# Fitting a nanobody to a bacterial DUF2190 protein

A single phenylalanine offers the only aromatic ring in this binding site, which lies mostly on beta strands. It belongs to a bacterial protein of the DUF2190 family, and our target sequence may be just one domain of that protein. The binder is a nanobody.

Target: MAGDGQQFQASANINVSVFVKISGDNTVETAAADDGAIGIMHESAWDTPIPNANDTIAVPAGQSKRVYQATESCEVIVGAGGLAADDAVKPDANGHGVACVQGEVFSAICTQGAPVGGRAKVLVSAGTMA

Starting nanobody: EVQLVESGGGVVQPGGSLRLSCAASGSTFSFIVMAWYRQAPGKQRELVALILRSGKIHSADSVKGRFTISRVNAKDTVYLQMNSLRPEDTALYYCYMLGRRDDNDDHYWGQGTLVTVSS

Predicted starting complex, target first:
Amino acid sequence: MAGDGQQFQASANINVSVFVKISGDNTVETAAADDGAIGIMHESAWDTPIPNANDTIAVPAGQSKRVYQATESCEVIVGAGGLAADDAVKPDANGHGVACVQGEVFSAICTQGAPVGGRAKVLVSAGTMA
Amino acid sequence: EVQLVESGGGVVQPGGSLRLSCAASGSTFSFIVMAWYRQAPGKQRELVALILRSGKIHSADSVKGRFTISRVNAKDTVYLQMNSLRPEDTALYYCYMLGRRDDNDDHYWGQGTLVTVSS
Repeated sequence: MAGDGQQFQASANINVSVFVKISGDNTVETAAADDGAIGIMHESAWDTPIPNANDTIAVPAGQSKRVYQATESCEVIVGAGGLAADDAVKPDANGHGVACVQGEVFSAICTQGAPVGGRAKVLVSAGTMA
Repeated sequence: EVQLVESGGGVVQPGGSLRLSCAASGSTFSFIVMAWYRQAPGKQRELVALILRSGKIHSADSVKGRFTISRVNAKDTVYLQMNSLRPEDTALYYCYMLGRRDDNDDHYWGQGTLVTVSS
């Protein structure tokens, strides 16, 4: 499958490897807790350091960057509780990945786990956890 | 070289059944995810169902109770039993597998098998 990653404009600074959601026409923002996300922000840092940023910024507000969407594999920063292989994954308040419980909407499936603060490998895929 | 071969698509009346199958060839590793996706004209590709190596299943709400995914690891094969088919199930159905070898992940797609549900 020839997959060109679609670029989306950022409505605010977005960190690397966090879940993102639509916030406007071809525009995304960091997903909040329990949001249904369209994908995960690319892992590469922006070419120029962003002044006074505490986090690694993938894309500053107003600029565009590739977002991994459904059927793509990538990494996500792991939130509280860690992630294990086979977990259905949803965003937390910072767009980091946390495990779903039954009945919740997931936006990715974990294929290689990681502890809190680490990078888990995931398949971007949306659904409701059974 | 890994290739996915799909079969089982066709034309069926509403309420009918079809069984899709997809087998991988050329693999020397195991697949950690097997799945079916579909794409209807004018729509984005969507997950129908996936099955993890553990046997854990996730399905789209629109097909729960009607479609059943299964896999046979020894044959590197994934199946989709589709019952109670509706016209909105008409789409090109793609087999998907995610493989892991030596810490590298590779994803594989079939070329698609067409399912048409019409009177």

Residues are numbered sequentially along each chain, without an antibody numbering scheme. Every structure and every effect on binding here is a computational prediction, not a measurement.

At the start, the nanobody's CDR2 loop covers the target's Asp86, Phe106 and Ile109, while CDR1 and CDR3 meet at the target's Thr111. CDR3 also reaches the target's Lys121 and Leu123, and the framework touches its Met1, Thr71 and Thr128. Each mutant is built on the best design so far and compared with it.

## 1. L50E + L98Y

The binder carrying L50E + L98Y is predicted to underperform the starting design. Its Leu50, in CDR2, packs against the target's Ile109, while Leu98, in CDR3, only grazes the target's Ser73 and Thr111. The mutant cannot be placed with confidence, so its new contacts are unknown. Burying glutamate's charge against isoleucine is a plausible cost, though the bulkier tyrosine could also contribute.

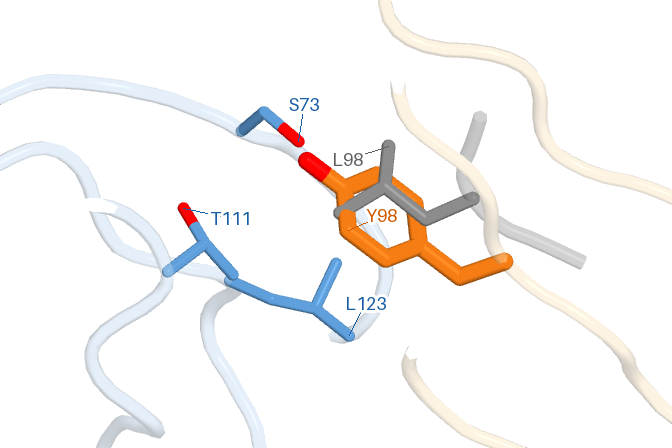
L98Y near Ser73, Thr111 and Leu123, with the old side chain in gray, the new one in orange and target residues in blue. Only one of the repeated predictions is pictured each time, with dashes for its possible hydrogen bonds; only those that persist from model to model count as bonds in the text.

## 2. L50A + L98I + R100K

With L50A + L98I + R100K, predicted affinity falls. The binder's Arg100, in CDR3, rests on the target's Thr111 and hydrogen bonds to both its side chain and its backbone. Lysine keeps the charge but lacks arginine's broad fan of donors. Alanine would offer the target's Ile109 less surface, and isoleucine reshapes a marginal contact. No reliable pose emerges to separate these effects.

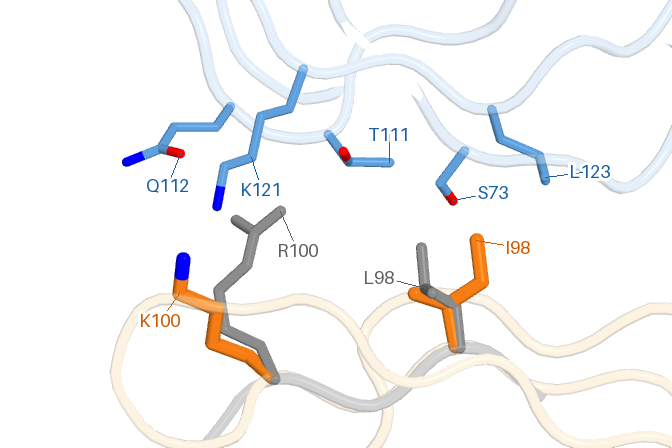
R100K and L98I near the target's Ser73, Thr111 and Lys121, with the mutant laid onto the earlier design's pose.

## 3. I32K + L52N + R100T

I32K + L52N + R100T yields a binder expected to grip the target less firmly. Originally, Ile32 in CDR1 leans on the target's Thr111, and Leu52 in CDR2 lies against the target's Asp86 and Ile109. Both hydrophobic residues turn polar, and threonine is probably too short to replace Arg100's hydrogen bonds. The new arrangement is uncertain.

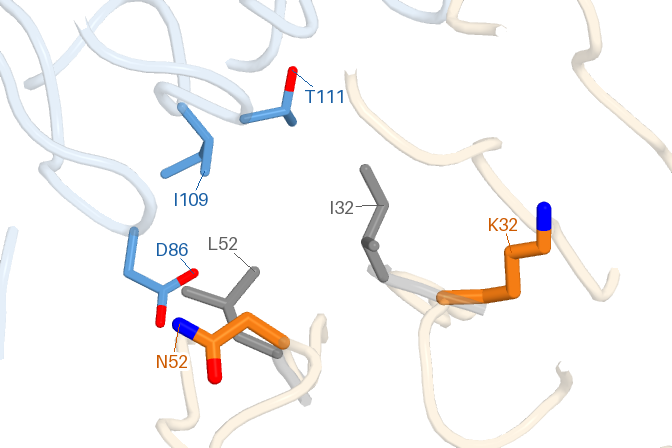
L52N and I32K beside the target's Asp86, Ile109 and Thr111, superimposed on the earlier design's pose.

## 4. Y96F + R100A

Relative to the starting design, Y96F + R100A seems to disfavor complex formation in the model. Tyr96, in CDR3, packs on the target's Leu123, and phenylalanine keeps that ring while dropping the hydroxyl. Alanine removes all of Arg100's side-chain hydrogen bonding to the target's Thr111. That looks like the larger loss, but it remains an inference, with no dependable pose to check.

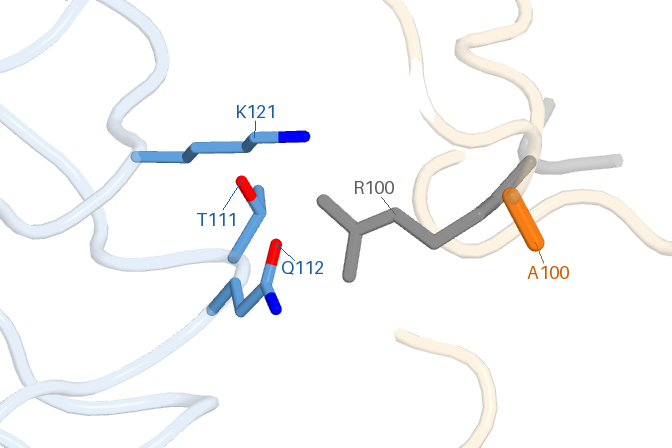
R100A beside the target's Thr111, Gln112 and Lys121.

## 5. L98H + D103Q

This binder carries L98H + D103Q and is predicted to bind less well than the starting design. In CDR3, Asp103 hydrogen bonds to the target's Lys121 through its backbone, which glutamine could also do in principle. Leu98 has little contact to lose. The mutant's placement is unclear, and the old contacts do not explain the drop.

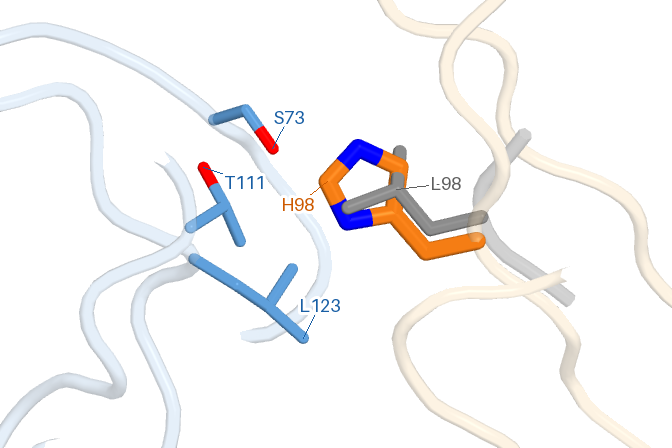
L98H among the target's Ser73, Thr111 and Leu123.

## 6. L52H + H58I

When L52H + H58I goes into CDR2, computed affinity declines. The binder's Leu52 and His58 share the target's Ile109, and His58 also touches the target's Phe106. The mutant puts a polar ring where the leucine was and a branched chain where the ring was. It settles into no convincing pose, perhaps because this patch is sensitive to shape as well as hydrophobicity.

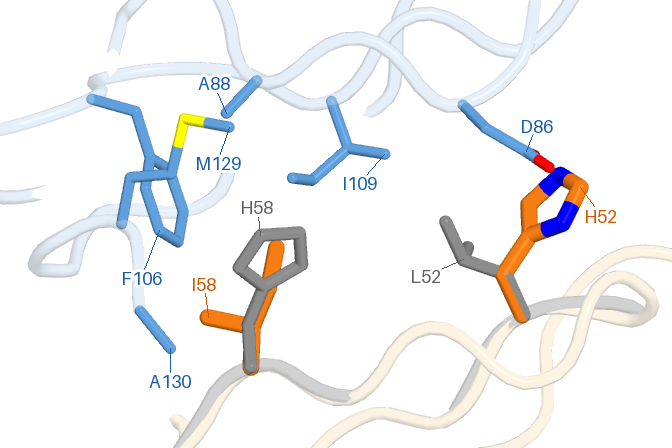
H58I and L52H near the target's Asp86, Phe106 and Ile109, overlaid on the earlier design's pose.

## 7. L98H + R100Y

L98H + R100Y gives a binder with a weaker predicted hold on the target, and its position is poorly defined. Tyrosine is large and can hydrogen bond, but its rigid ring may not reach the target's Thr111 as arginine does. Histidine again replaces the lightly engaged Leu98, so neither substitution can be blamed alone.

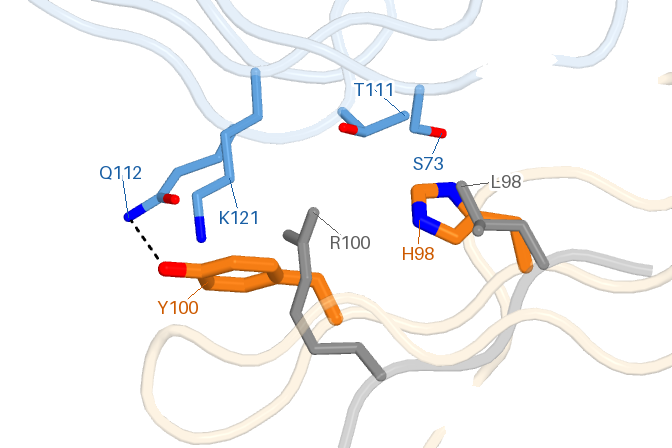
R100Y and L98H around the target's Ser73, Thr111, Gln112 and Lys121.

## 8. K56H + Y96E

Compared with the starting design, K56H + Y96E appears to make the modelled complex less favorable. Lys56, in CDR2, just brushes the target's Asp86 and Met129, and histidine would give up most of its positive charge near that acid. Glutamate in place of Tyr96 would bring a charge toward the target's hydrophobic Leu123. Either could hurt, and the model offers no trustworthy geometry.

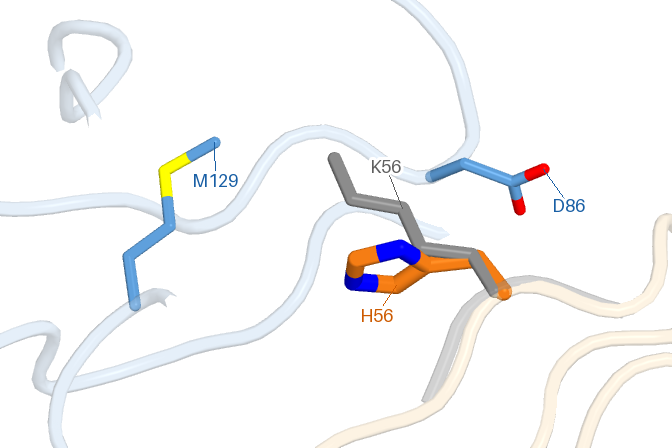
K56H near the target's Asp86 and Met129, placed on the earlier design's pose.

## 9. V33I + L52N

Carrying V33I + L52N, the binder falls short of the starting design in predicted binding. Val33, in CDR1, makes only glancing contact with the target's Thr111 and Leu123, and isoleucine adds one carbon. Asparagine again removes Leu52's hydrophobic surface from the target's Ile109. The pose is unresolved, but the recurring losses suggest that position 52 prefers leucine to a polar residue.

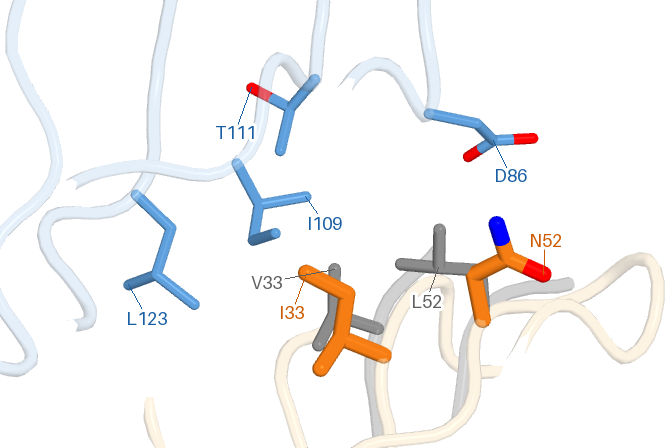
V33I and L52N facing the target's Asp86, Ile109, Thr111 and Leu123.

## 10. L52P + S54I

L52P + S54I alters CDR2, and expected affinity drops. The binder's Ser54 hydrogen bonds to the target's Asp86, which isoleucine's side chain cannot do. Proline is nonpolar, but it has less reach than Leu52 and constrains the backbone. Both of these contacts with the target's Asp86 may suffer, though the binder's position is too uncertain to say.

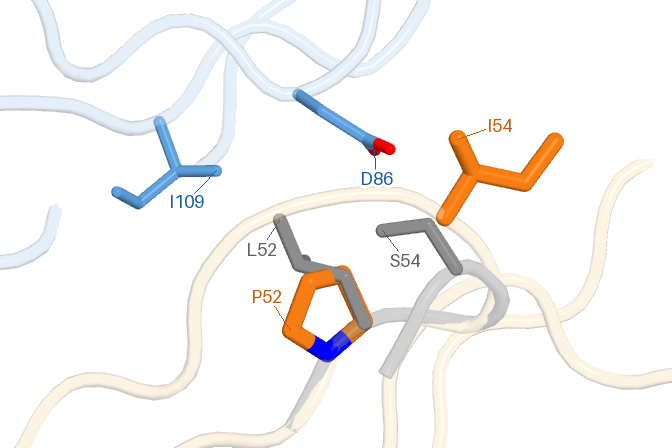
L52P and S54I by the target's Asp86 and Ile109, mapped onto the earlier design's pose.

## 11. I32W + D103I + D105N

I32W + D103I + D105N produces a binder predicted to hold on less tightly. Tryptophan may be too large for Ile32's spot on the target's Thr111. In CDR3, a beta-branched isoleucine could disturb the backbone that bonds to the target's Lys121, while Asp105 has no consistent contact to give up. No clear binding mode emerges.

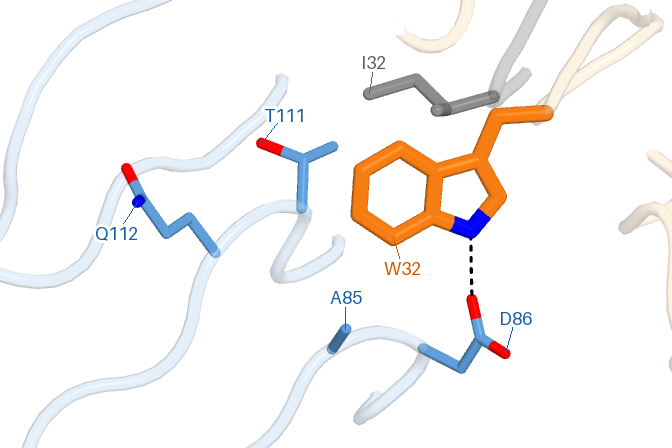
I32W near the target's Ala85, Asp86, Thr111 and Gln112.

## 12. I57V + H58F + D103G

Relative to the starting design, I57V + H58F + D103G seems to favor complex formation in the model. The binder's Phe58 keeps histidine's contacts with the target's Phe106 and Ile109 and adds Ala88, plausibly because a nonpolar ring suits this hydrophobic patch. Gly103 retains the backbone hydrogen bond to the target's Lys121, so that bond needs no side chain. Val57 loses isoleucine's faint touch on the target's Ala130.

Elsewhere, the binder's Lys56 gains a hydrogen bond to the backbone of the target's Asp86, and framework Arg45 leaves the target's Met1. Phe58 is an appealing explanation, but the credit is shared. All three substitutions carry forward.

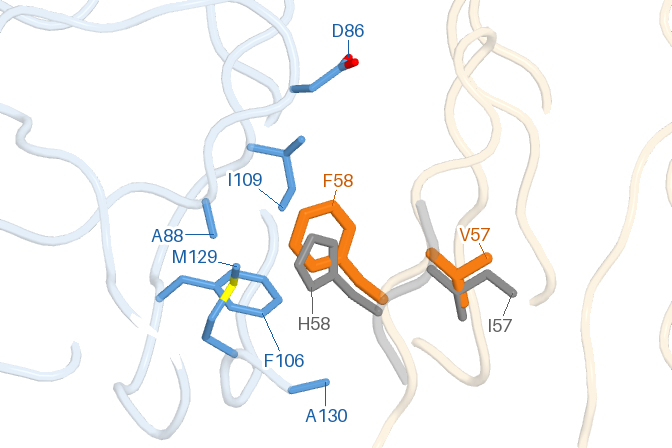
H58F and I57V near the target's Ala88, Phe106, Ile109 and Ala130.

## 13. V33K + G103L

The binder with V33K + G103L is predicted to bind far worse than the best design so far, mutant 12. Lysine puts a long, charged chain where Val33 skims the target's Thr111 and Leu123. Leucine restricts the flexible Gly103 backbone that bonds to the target's Lys121. Both are plausible costs, and the model cannot seat this mutant reliably.

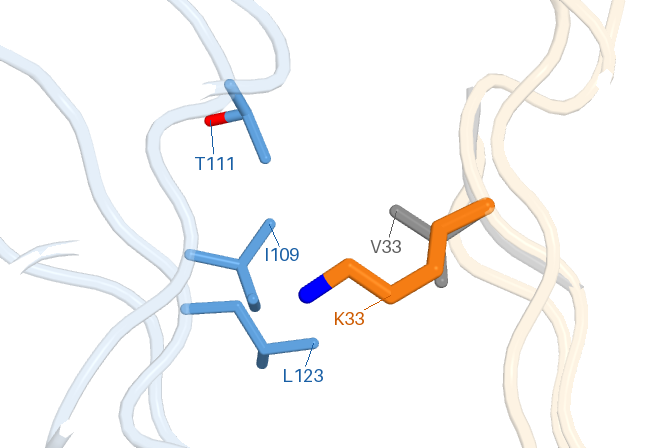
V33K beside the target's Ile109, Thr111 and Leu123, set onto the earlier design's pose.

## 14. F58V + Y96M

With F58V + Y96M, modelled affinity slips below that of mutant 12. Valine is probably too small to span the target's Ala88, Phe106 and Ile109 as Phe58 does, and methionine replaces the ring lying on the target's Leu123. The new contacts are undetermined. Still, isoleucine and valine at binder position 58 have both appeared in losing mutants, hinting that a ring fits better.

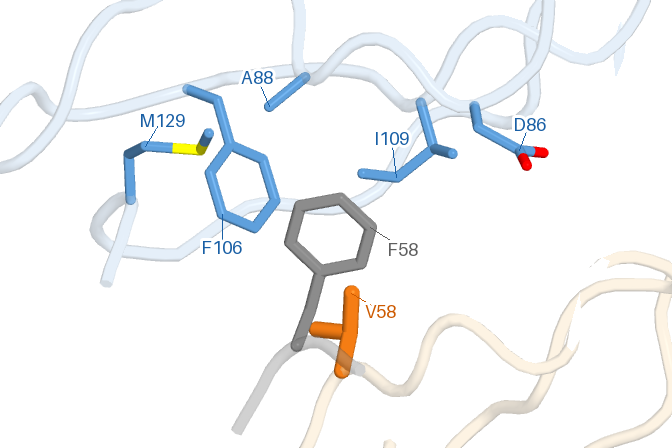
F58V facing the target's Ala88, Phe106 and Ile109.

## 15. R53S + Y96S

R53S + Y96S yields a binder expected to grip the target more firmly than mutant 12. Position 53, in CDR2, has no stable contact before or after. Ser96 gives up tyrosine's packing on the target's Leu123, and the binder's His107 stops packing on the target's Glu72. These contacts do not explain the gain, though the result shows that a design can improve without a ring at 96. Both substitutions carry forward.

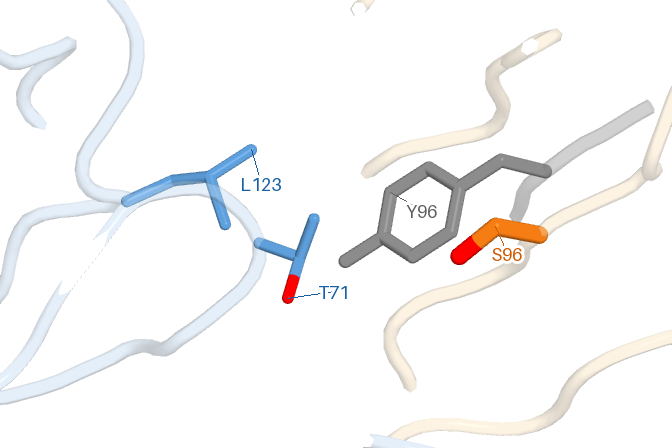
Y96S near the target's Thr71 and Leu123.

## 16. S96Y + D106P

Relative to mutant 15, S96Y + D106P is predicted to favor complex formation by a wide margin. Where serine had no steady contact, the restored Tyr96 packs on the target's Thr71 and Leu123 and hydrogen bonds to the Thr71 backbone. The binder's His107 loses its own bond to that backbone, and its Val33 now packs on the target's Leu123.

Position 106 in CDR3 makes no lasting contact as either aspartate or proline, but proline may stiffen the loop in a useful shape. Since tyrosine's return accompanies a gain just as its removal did, its value may depend on the surrounding residues. Both substitutions are kept.

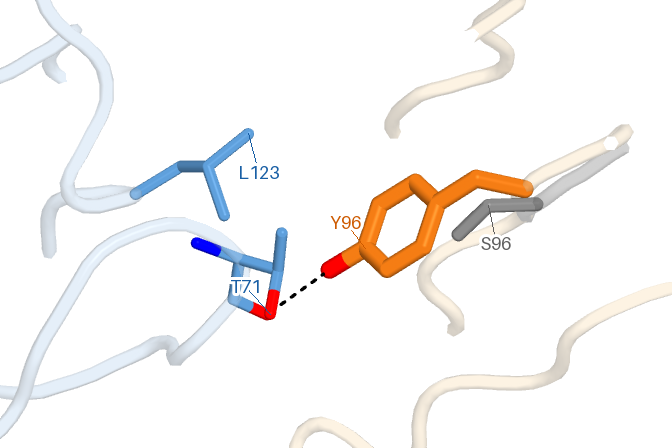
S96Y beside the target's Thr71 and Leu123.

## What this target wants

Mutant 16 is the best design overall, with a confidently modelled interface and far better predicted binding than the start. Its net substitutions are R53S + I57V + H58F + D103G + D106P.

Final nanobody: EVQLVESGGGVVQPGGSLRLSCAASGSTFSFIVMAWYRQAPGKQRELVALILSSGKVFSADSVKGRFTISRVNAKDTVYLQMNSLRPEDTALYYCYMLGRRDGNDPHYWGQGTLVTVSS

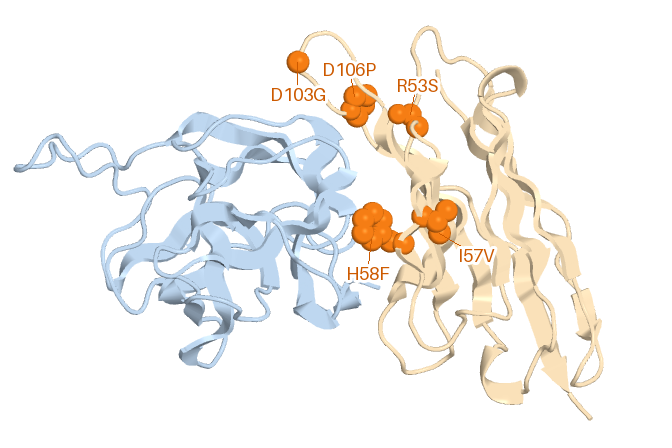
The whole final complex, with the target in pale blue, the binder in pale orange and side chains that differ from the start as orange spheres.

The predictions favor hydrophobic cover for the target's Ala88, Phe106 and Ile109: a phenylalanine at binder position 58, with leucines at 50 and 52 also on Ile109. Next door, the target's Asp86 takes hydrogen bonds from the binder's Ser54 and Lys56.

At the target's Thr111, they favor Ile32 for packing and Arg100 for hydrogen bonding, even though that arginine sits near the like charge of the target's Lys121. The backbone of binder position 103 bonds to that lysine, and glycine is enough.

The target's Thr71 and Leu123 suit the binder's Tyr96 in the presence of Ser53 and Pro106. Val33 supports it on Leu123, and framework Tyr37 and Trp109 do so on Thr71. The binder's Leu98 and Asp105 end up against the target's Ser73, with the aspartate hydrogen bonding to it.

The predictions discourage charged residues at binder positions 32, 33 and 50, replacing Leu52 or Arg100, branched aliphatic chains at 58, and larger side chains at 103. No substitution was tested alone, so each of these preferences is an inference from combinations.